# Reading side chains at a minibinder's interface with an HNH nuclease domain protein

The target was an HNH nuclease domain-containing protein from the Parcubacteria group: MINFEHPEDREYFANLLANGDVKKLDRDFSELFDFEHLAMKRWRFNKIRKKILKELIEKYGNECQLKIHPDCSKVQKFEPDHIIPLASNELNKKLRKMARFSSEKVEQQSFGSNNMKNLTLACKRCNAFKKHRMFLSINFGLQK

The starting design was a two-helix minibinder of 63 residues: MSEMEKILLKAIRELKRAVKEAVKAGDKEAAERALRRLKFTIILYQADLIRRGREERARRRRS

Predicted complex (target, then binder):
């Protein structure tokens, strides 16, 4: 079950993505998301990172699956990449500027899971660059 | 463009407008609710794009 911090959001996204069917929302999306505290998910991931990297290389070969950084072909070092990231602080900062109410702390809700379905293989440069590209998507008519 | 991409882009546009309207009205709770939903929708949109690109590249490799 997707465990939204605000329960009304579960119904909102069920309507948006699953025609109001909250069970369908859970089936289709629950493996990508884990609303557990960021620090706990990072700690658990660090314990299994080497095993996960081996599994990703077996699945995808020694090839970056993102290929978004200009220097991707020059990088031979690969690491796991969370498709839905564990942290979103830069996105949070940009979104709060739209509200312009105060300099209150950025909400720290973490979304990404450590499930293999939320993981891919990426070169080091593409993984870092993806953080920046998430903010490029927000530029679809959004200022700064 | 996929149907999921169309749904998510439309939702992003609507939620951005809801943030701006809530700010104009001084409604902090409505603004925070819209921002929270906007954030999740943007994350979904980017995840959808990444998964589609990965699937397309995998399909080409098997050809």
């Amino acid at each position: 079950m997707i465990n939204f911090e605000h329960p009304e959001d579960r119904e909102y996204f069920a309507n948006l993505l699953a025609n109001g069917d909250v069970k369908k929302l859970d089936r289709d999306f629950s493996e990508l998301f884990d609303f557990e505290h960021l620090a706990m998910k990072r700690w658990r991931f660090n314990k299994i990172r080497k095993k996960i990297l081996k599994e990703l290389i077996e699945k995808y070969g020694n090839e970056c699956q993102l290929k978004i950084h200009p220097d991707c072909s020059k990088v031979q070092k690969f690491e796991p990449d969370h498709i839905i990231p564990l942290a979103s602080n830069e996105l949070n900062k940009k979104l709060r500027k739209m509200a312009r109410f105060s300099s209150e702390k950025v909400e720290q809700q973490s979304f990404g899971s450590n499930n293999m379905k939320n993981l891919t293989l990426a070169c080091k440069r593409c993984n870092a660059f993806k953080k920046h590209r998430m903010f490029l998507s927000i530029n679809f008519g959004l200022q700064k | 463009m996929s149907e999921m991409e169309k749904i998510l882009l439309k939702a992003i546009r609507e939620l951005k407008r809801a943030v701006k309207e809530a700010v104009k009205a001084g409604d902090k709770e409505a603004a925070e609710r819209a921002l929270r939903r906007l954030k999740f929708t943007i994350i979904l949109y980017q995840a959808d794009l990444i998964r589609r690109g990965r699937e397309e590249r995998a399909r080409r490799r098997r050809s």

Let's look at the site. The binder's second helix ran from the target's Phe101, past its acidic Glu8 and Asp9, across a hydrophobic patch including Phe13, Leu91 and Phe111, and on to Tyr60 and Gln65. The first helix rested against the target's Tyr12, Leu16 and Leu17.

Every structure and outcome here came from computational prediction, and none was measured. Each trial made substitutions in the best binder so far, which we'll call the reference.

## Trial 1

L9I+R36K+F40L+R61L was predicted to destabilize the complex severely. No reliable pose emerged. In the starting binder, Phe40 had nestled among five target phenylalanines, while Arg36 paired with the target's Glu8 and Asp9, and Arg61 with its Glu63. A smaller leucine and disturbed charge pairs could both have hurt, but we can't separate them.

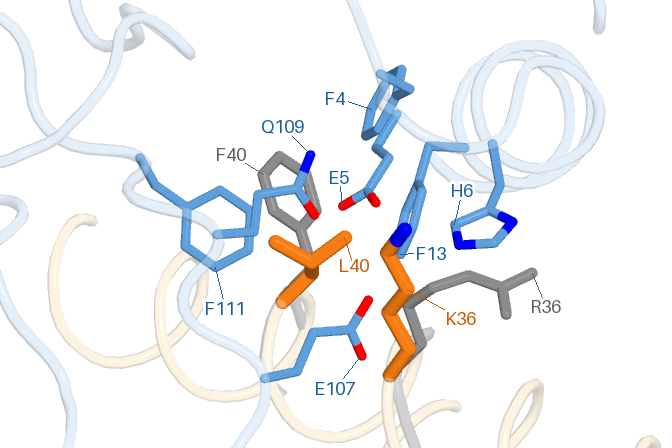
F40L and R36K overlaid on the reference pose near target His6, Phe13 and Phe111, with old side chains gray, new ones orange and target residues blue. Here and below, any dashes link polar atoms that lie close in one sampled model; the text goes by what most predictions agree on, which may be fewer bonds.

## Trial 2

With K28E+F40M+I43L+R51F, predicted affinity decreased sharply. The binding mode became uncertain. Binder Ile43 had packed against the target's Ile84, Leu91 and Phe111, sharing the last with binder Phe40, so two neighboring hydrophobic contacts changed together. The charge also flipped beside target Phe101. Any of these might have contributed.

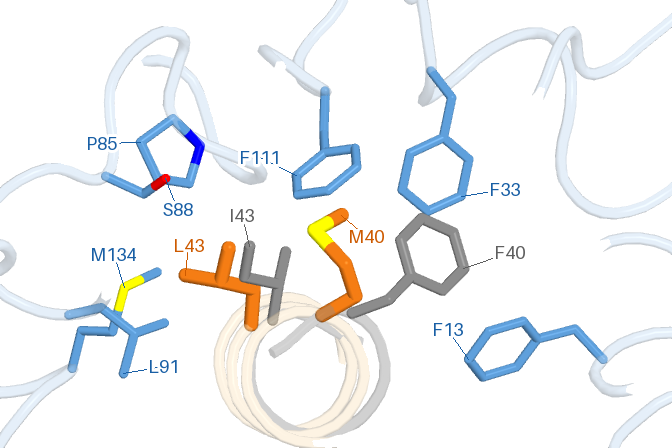
F40M and I43L overlaid on the reference pose near target Phe13, Leu91 and Phe111.

## Trial 3

M4L left predicted affinity about the same. Near the start of the first helix, methionine had leaned on target Leu17, which the shorter leucine only grazed. That contact apparently mattered little, and the starting design remained the reference.

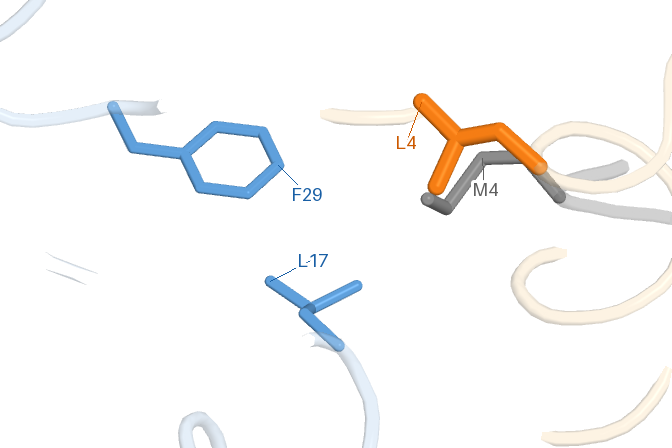
M4L beside target Leu17 and Phe29.

## Trial 4

A22M+F40K+I42M+Y45L came out far behind in the prediction. There was no dependable pose to inspect. Binder Ala22 and Tyr45 had made little or no contact, whereas Ile42 had touched target Leu91 and Ile138. My suspect is the lysine at position 40, since burying a charge among phenylalanines is generally costly, but it wasn't tested alone.

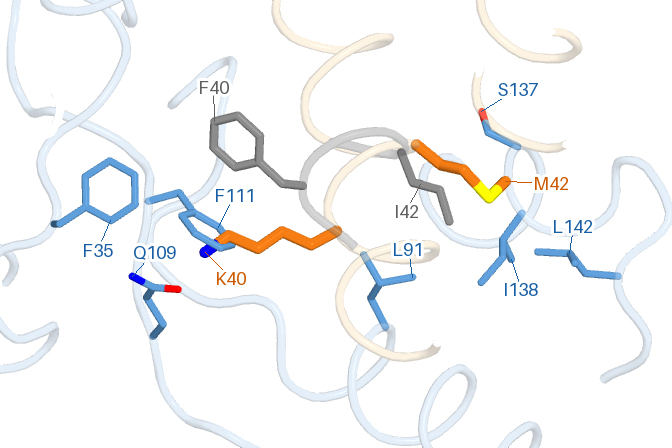
F40K and I42M overlaid on the reference pose near target Leu91, Phe111 and Ile138.

## Trial 5

R57H made no appreciable difference to the prediction. Toward the end of the second helix, arginine had hydrogen-bonded to the backbone of target Gln65. Histidine kept only the packing against target Lys67, suggesting that the bond was dispensable. The reference stayed.

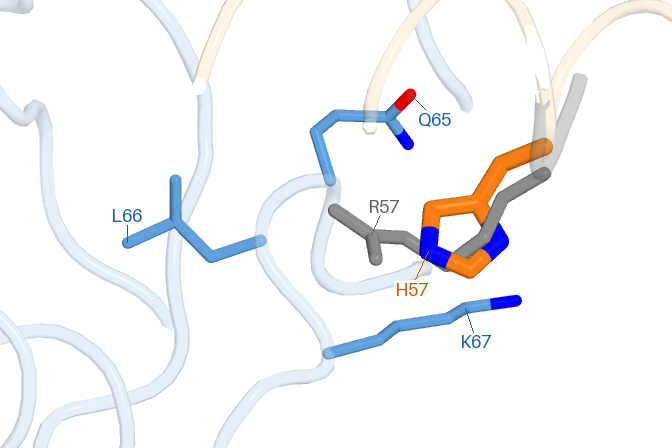
R57H beside target Gln65 and Lys67.

## Trial 6

R36N+R37K+F40L+R61S was expected to reduce affinity greatly. No convincing pose was found. Binder Arg36 and Arg37 had both formed salt bridges to target Asp9, with Arg37 also lying against target Tyr12 and Phe13. Notice that F40L and replacements of Arg36 and Arg61 recurred from trial 1, so their effects remained entangled.

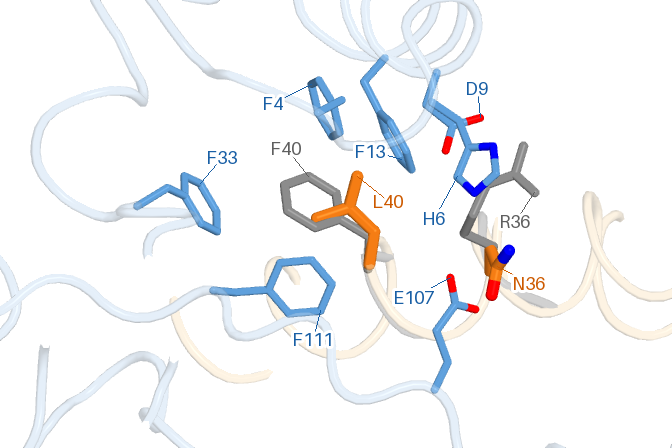
R36N and F40L overlaid on the reference pose near target Asp9, Phe13 and Phe111.

## Trial 7

Q46N was predicted to stabilize the complex, and it became the reference. Glutamine, midway along the second helix, had simply packed against target Met134. Asparagine kept that contact and added a hydrogen bond to target Ser137. Being one carbon shorter plausibly put its amide in the right place. Other contacts shifted too, including a new salt bridge from binder Glu32 to target Arg96.

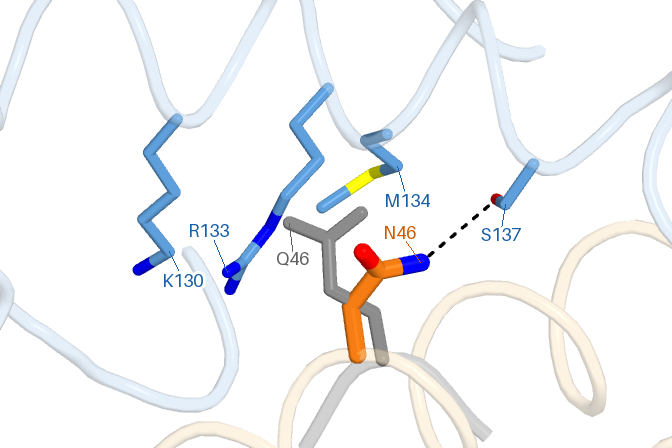
Q46N beside target Met134 and Ser137.

## Trial 8

Predicted affinity decreased with M4F+I7L+E32A+I42T. Phenylalanine preserved the contact with target Leu17, but the other three substitutions each gave something up. Binder Leu7 hardly reached target Leu16, and Ala32 lost the salt bridge. Of isoleucine's target partners, Leu91, Leu95 and Ile138, the smaller, polar Thr42 kept only Leu91. These losses may have added up.

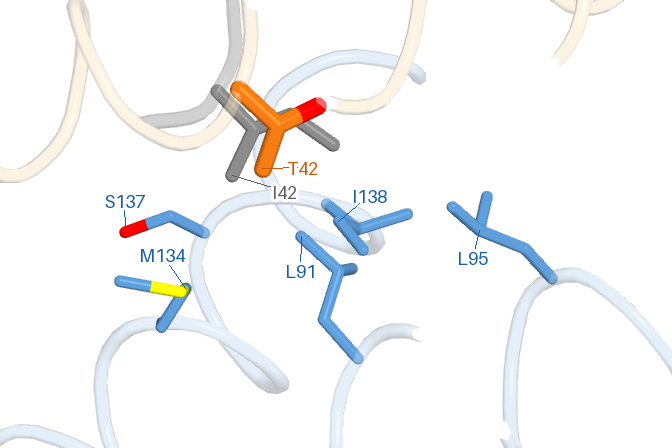
I42T near target Leu91, Leu95 and Ile138.

## Trial 9

K16R was predicted to destabilize the complex markedly. This first-helix lysine had packed against target Leu142, while arginine only brushed target Asn139. The whole pose shifted, and binder Leu35, Ile42 and Ala47 each lost a packing contact. That rearrangement may explain the drop, though the contacts don't show why so conservative a change caused it.

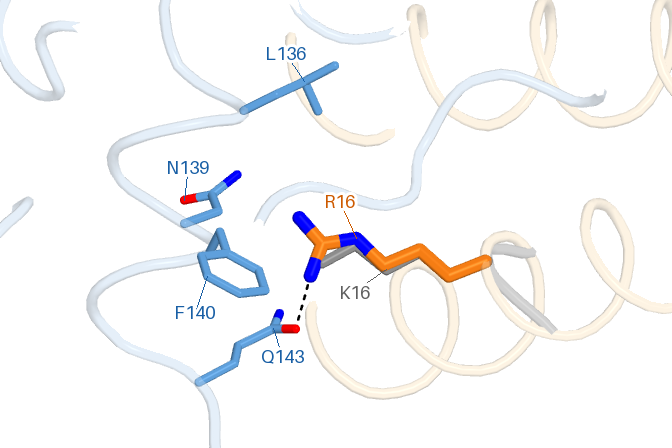
K16R near target Asn139 and Phe140, with the old binder overlaid on the new pose.

## Trial 10

R13I+I42V+R57L+R61M fell far behind in the prediction. The binder had no trustworthy placement. Its Arg57 and Arg61 had hydrogen-bonded to the target backbone at Gln65 and Tyr60, which hydrophobic side chains cannot do, and valine shortened the packing residue at position 42. Since R57H had been tolerated, losing that one bond seems an insufficient explanation.

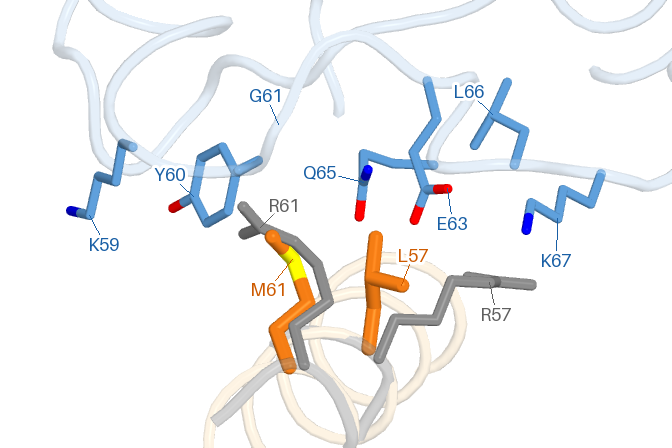
R57L and R61M overlaid on the reference pose near target Tyr60, Glu63 and Gln65.

## Trial 11

R54Y was expected to reduce affinity drastically. This substitution alone left the pose unresolved. Arginine, late in the second helix, had hydrogen-bonded to target Tyr60 and the backbone of target Leu119. A rigid aromatic ring probably couldn't fit where that flexible polar chain had reached.

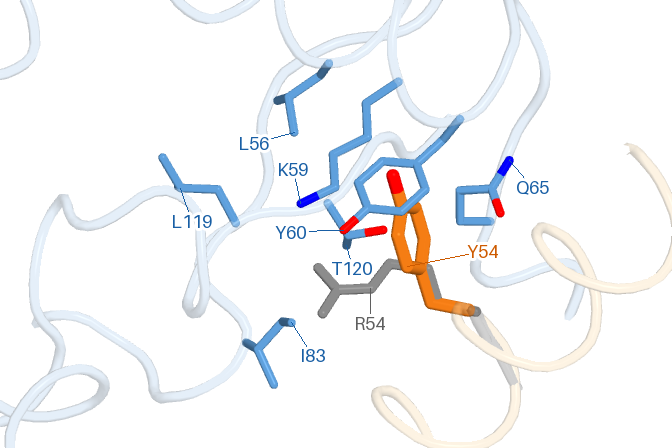
R54Y overlaid on the reference pose near target Tyr60, Gln65 and Leu119.

## Trial 12

K16R+E32L+F40M+R51F was expected to enhance affinity, and all four substitutions entered the reference. Binder Arg16 hydrogen-bonded to the backbone of target Ile138 while keeping the Leu142 contact. Binder Leu32 traded a salt bridge for packing on target Phe101. Met40 settled against target Phe13, Phe35 and Phe111, and Phe51 added the target's own Leu32 to an existing contact with Ile83.

Broader hydrophobic coverage may have helped, but no single substitution can take credit. Remember that K16R alone, and F40M with R51F in trial 2, had accompanied large predicted losses. Context evidently mattered.

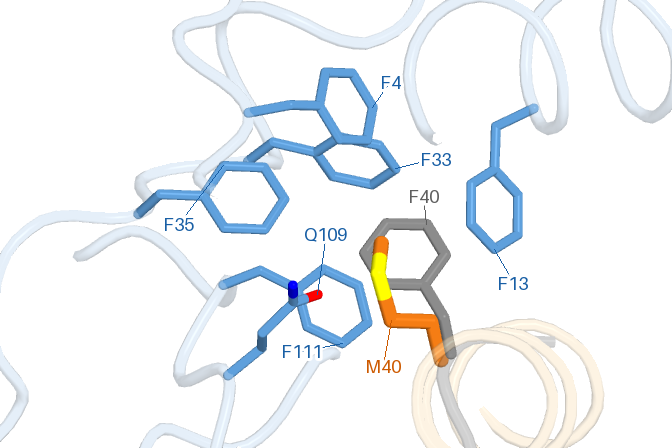
F40M among target Phe13, Phe35 and Phe111.

## Trial 13

Predicted affinity held steady with L32F. The larger ring kept leucine's contact with target Phe101 and also reached target Glu104. Extra bulk beside this loop apparently bought nothing, so the reference kept leucine.

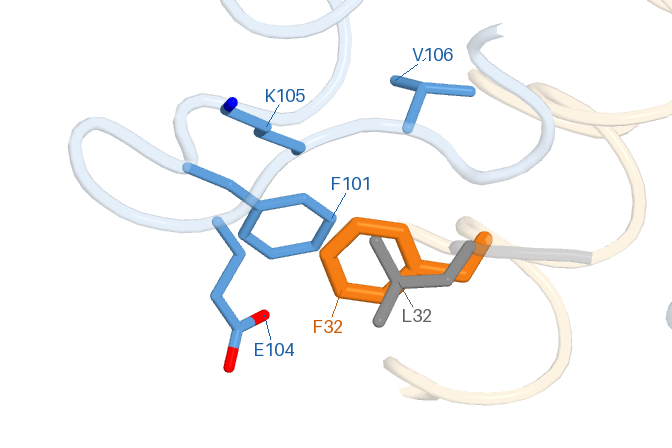
L32F beside target Phe101 and Glu104.

## Trial 14

R36I came out behind in the prediction. Arginine had packed against target His6 and formed salt bridges with Glu8 and Asp9, whereas isoleucine only skimmed target Asp9 and Gln109. Binder Arg33 picked up Glu8, seemingly without making up the loss. This single substitution argued for a long, positive side chain facing the acidic pair.

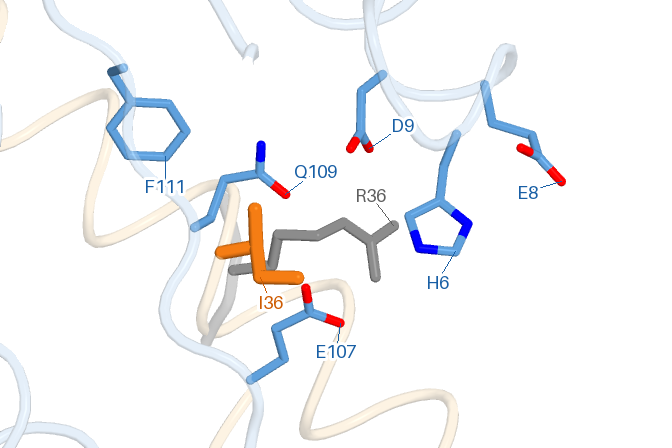
R36I near target His6, Glu8 and Asp9.

## Trial 15

For A11F+V23A+M40R+F51N, predicted affinity decreased steeply. No credible pose remained. Binder Ala11 had sat against target Leu16, where a ring might crowd, and Val23 against target Ala99. Positions 40 and 51 both turned polar opposite hydrophobic surfaces. As in trial 4, a charge at position 40 was suspicious but not isolated.

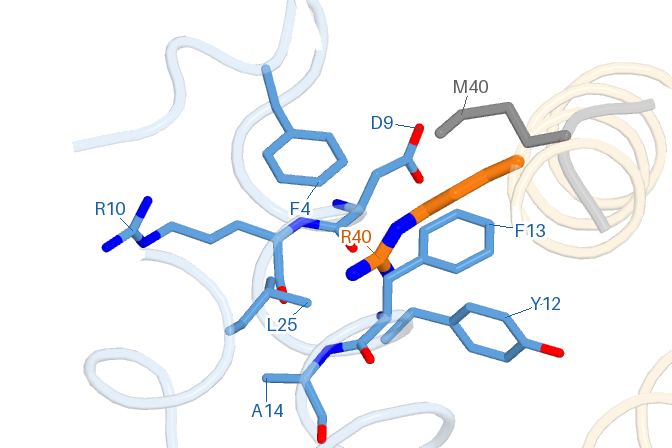
M40R overlaid on the reference pose near target Phe4, Tyr12 and Phe13.

## Trial 16

L35V came out roughly level in the prediction and wasn't kept. Early in the second helix, leucine had touched target Leu95, Ala99 and Phe101. Valine retained Leu95 and found target Val106, so this surface seemed to accommodate a smaller hydrophobic residue.

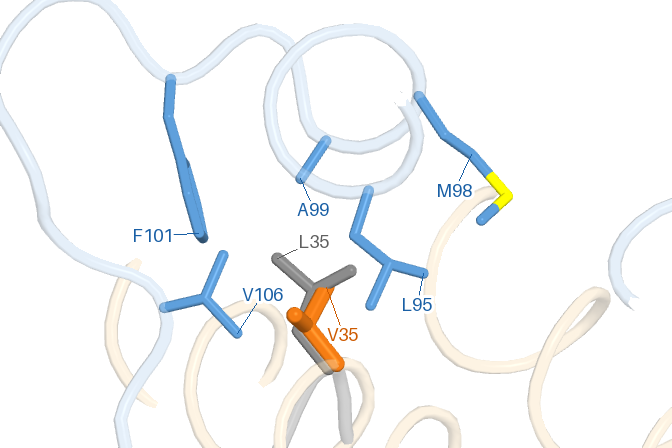
L35V near target Leu95, Phe101 and Val106.

## Trial 17

M4L+L32V+R54Q+R61T left predicted stability essentially unchanged, and the reference stood. Binder Val32 lost target Phe101, Thr61 lost the salt bridge to target Glu63, and Leu4 again only grazed target Leu17. Gln54, however, kept the hydrogen bond to target Tyr60 and made another to Thr120, in place of arginine's backbone bonds. Set beside R54Y, this suggested that flexible hydrogen bonding mattered more than charge.

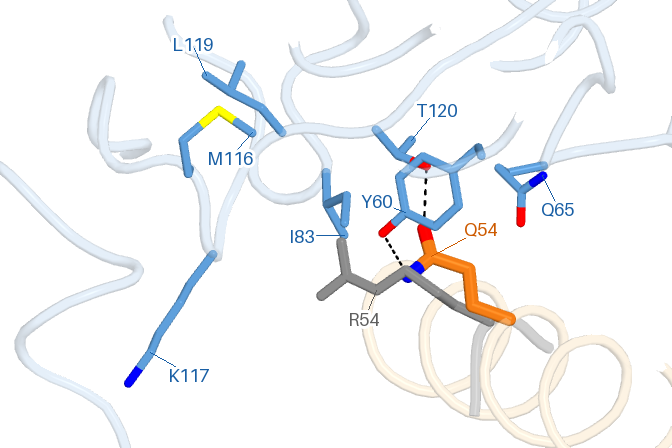
R54Q near target Tyr60, Gln65 and Thr120.

## Trial 18

L35E+L38V+A47S+R54V was predicted to destabilize the complex heavily. Its pose couldn't be established. Binder Leu35 and Leu38 had both covered target Leu95, and Ala47 had touched target Ile83. The substitutions made that face more polar, while valine at position 54 had no side-chain group to bond with target Tyr60. Either could have been responsible.

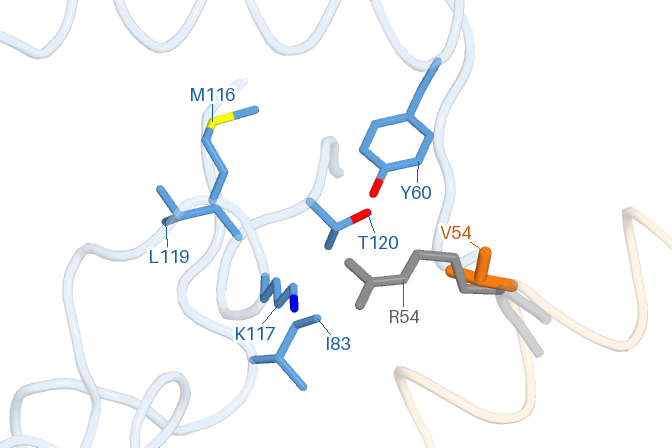
R54V overlaid on the reference pose near target Tyr60, Lys117 and Leu119.

## What this target wants from a binder

The best design came from trial 12 and carried K16R+E32L+F40M+Q46N+R51F. It came out far ahead of the start in the prediction, with a confidently modelled interface.

Its sequence was: MSEMEKILLKAIRELRRAVKEAVKAGDKEAALRALRRLKMTIILYNADLIFRGREERARRRRS

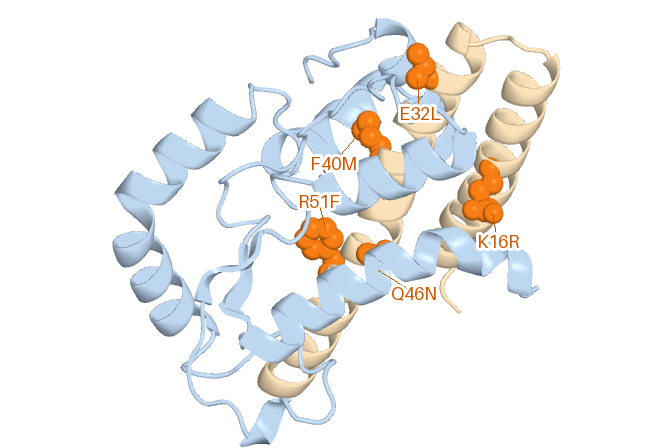
The final complex, with the target pale blue, the binder pale orange and side chains that differ from the start as orange spheres.

So what did the predictions favor? First came a hydrophobic face on the binder's second helix. Met40, Ile43 and Leu44 covered the target's aromatic patch, Leu35, Leu38 and Ile42 its Leu91 and Leu95, and Ile50 and Phe51 its Ile83. Variants placing charges at binder positions 35 or 40 fared badly, though always with other substitutions.

Second, the predictions favored well-placed polar groups on the binder: arginine at 36 facing the target's acidic pair, a short amide at 46 for target Ser137, and arginine or possibly glutamine at 54 for target Tyr60. Isoleucine at 36 and tyrosine at 54 were the clearest things to avoid, while positions 4, 32, 57 and 61 allowed some latitude.

Finally, they favored keeping substitutions in their context. Binder Arg16 belonged to the best design, yet introduced without its three companions it sharply lowered predicted affinity.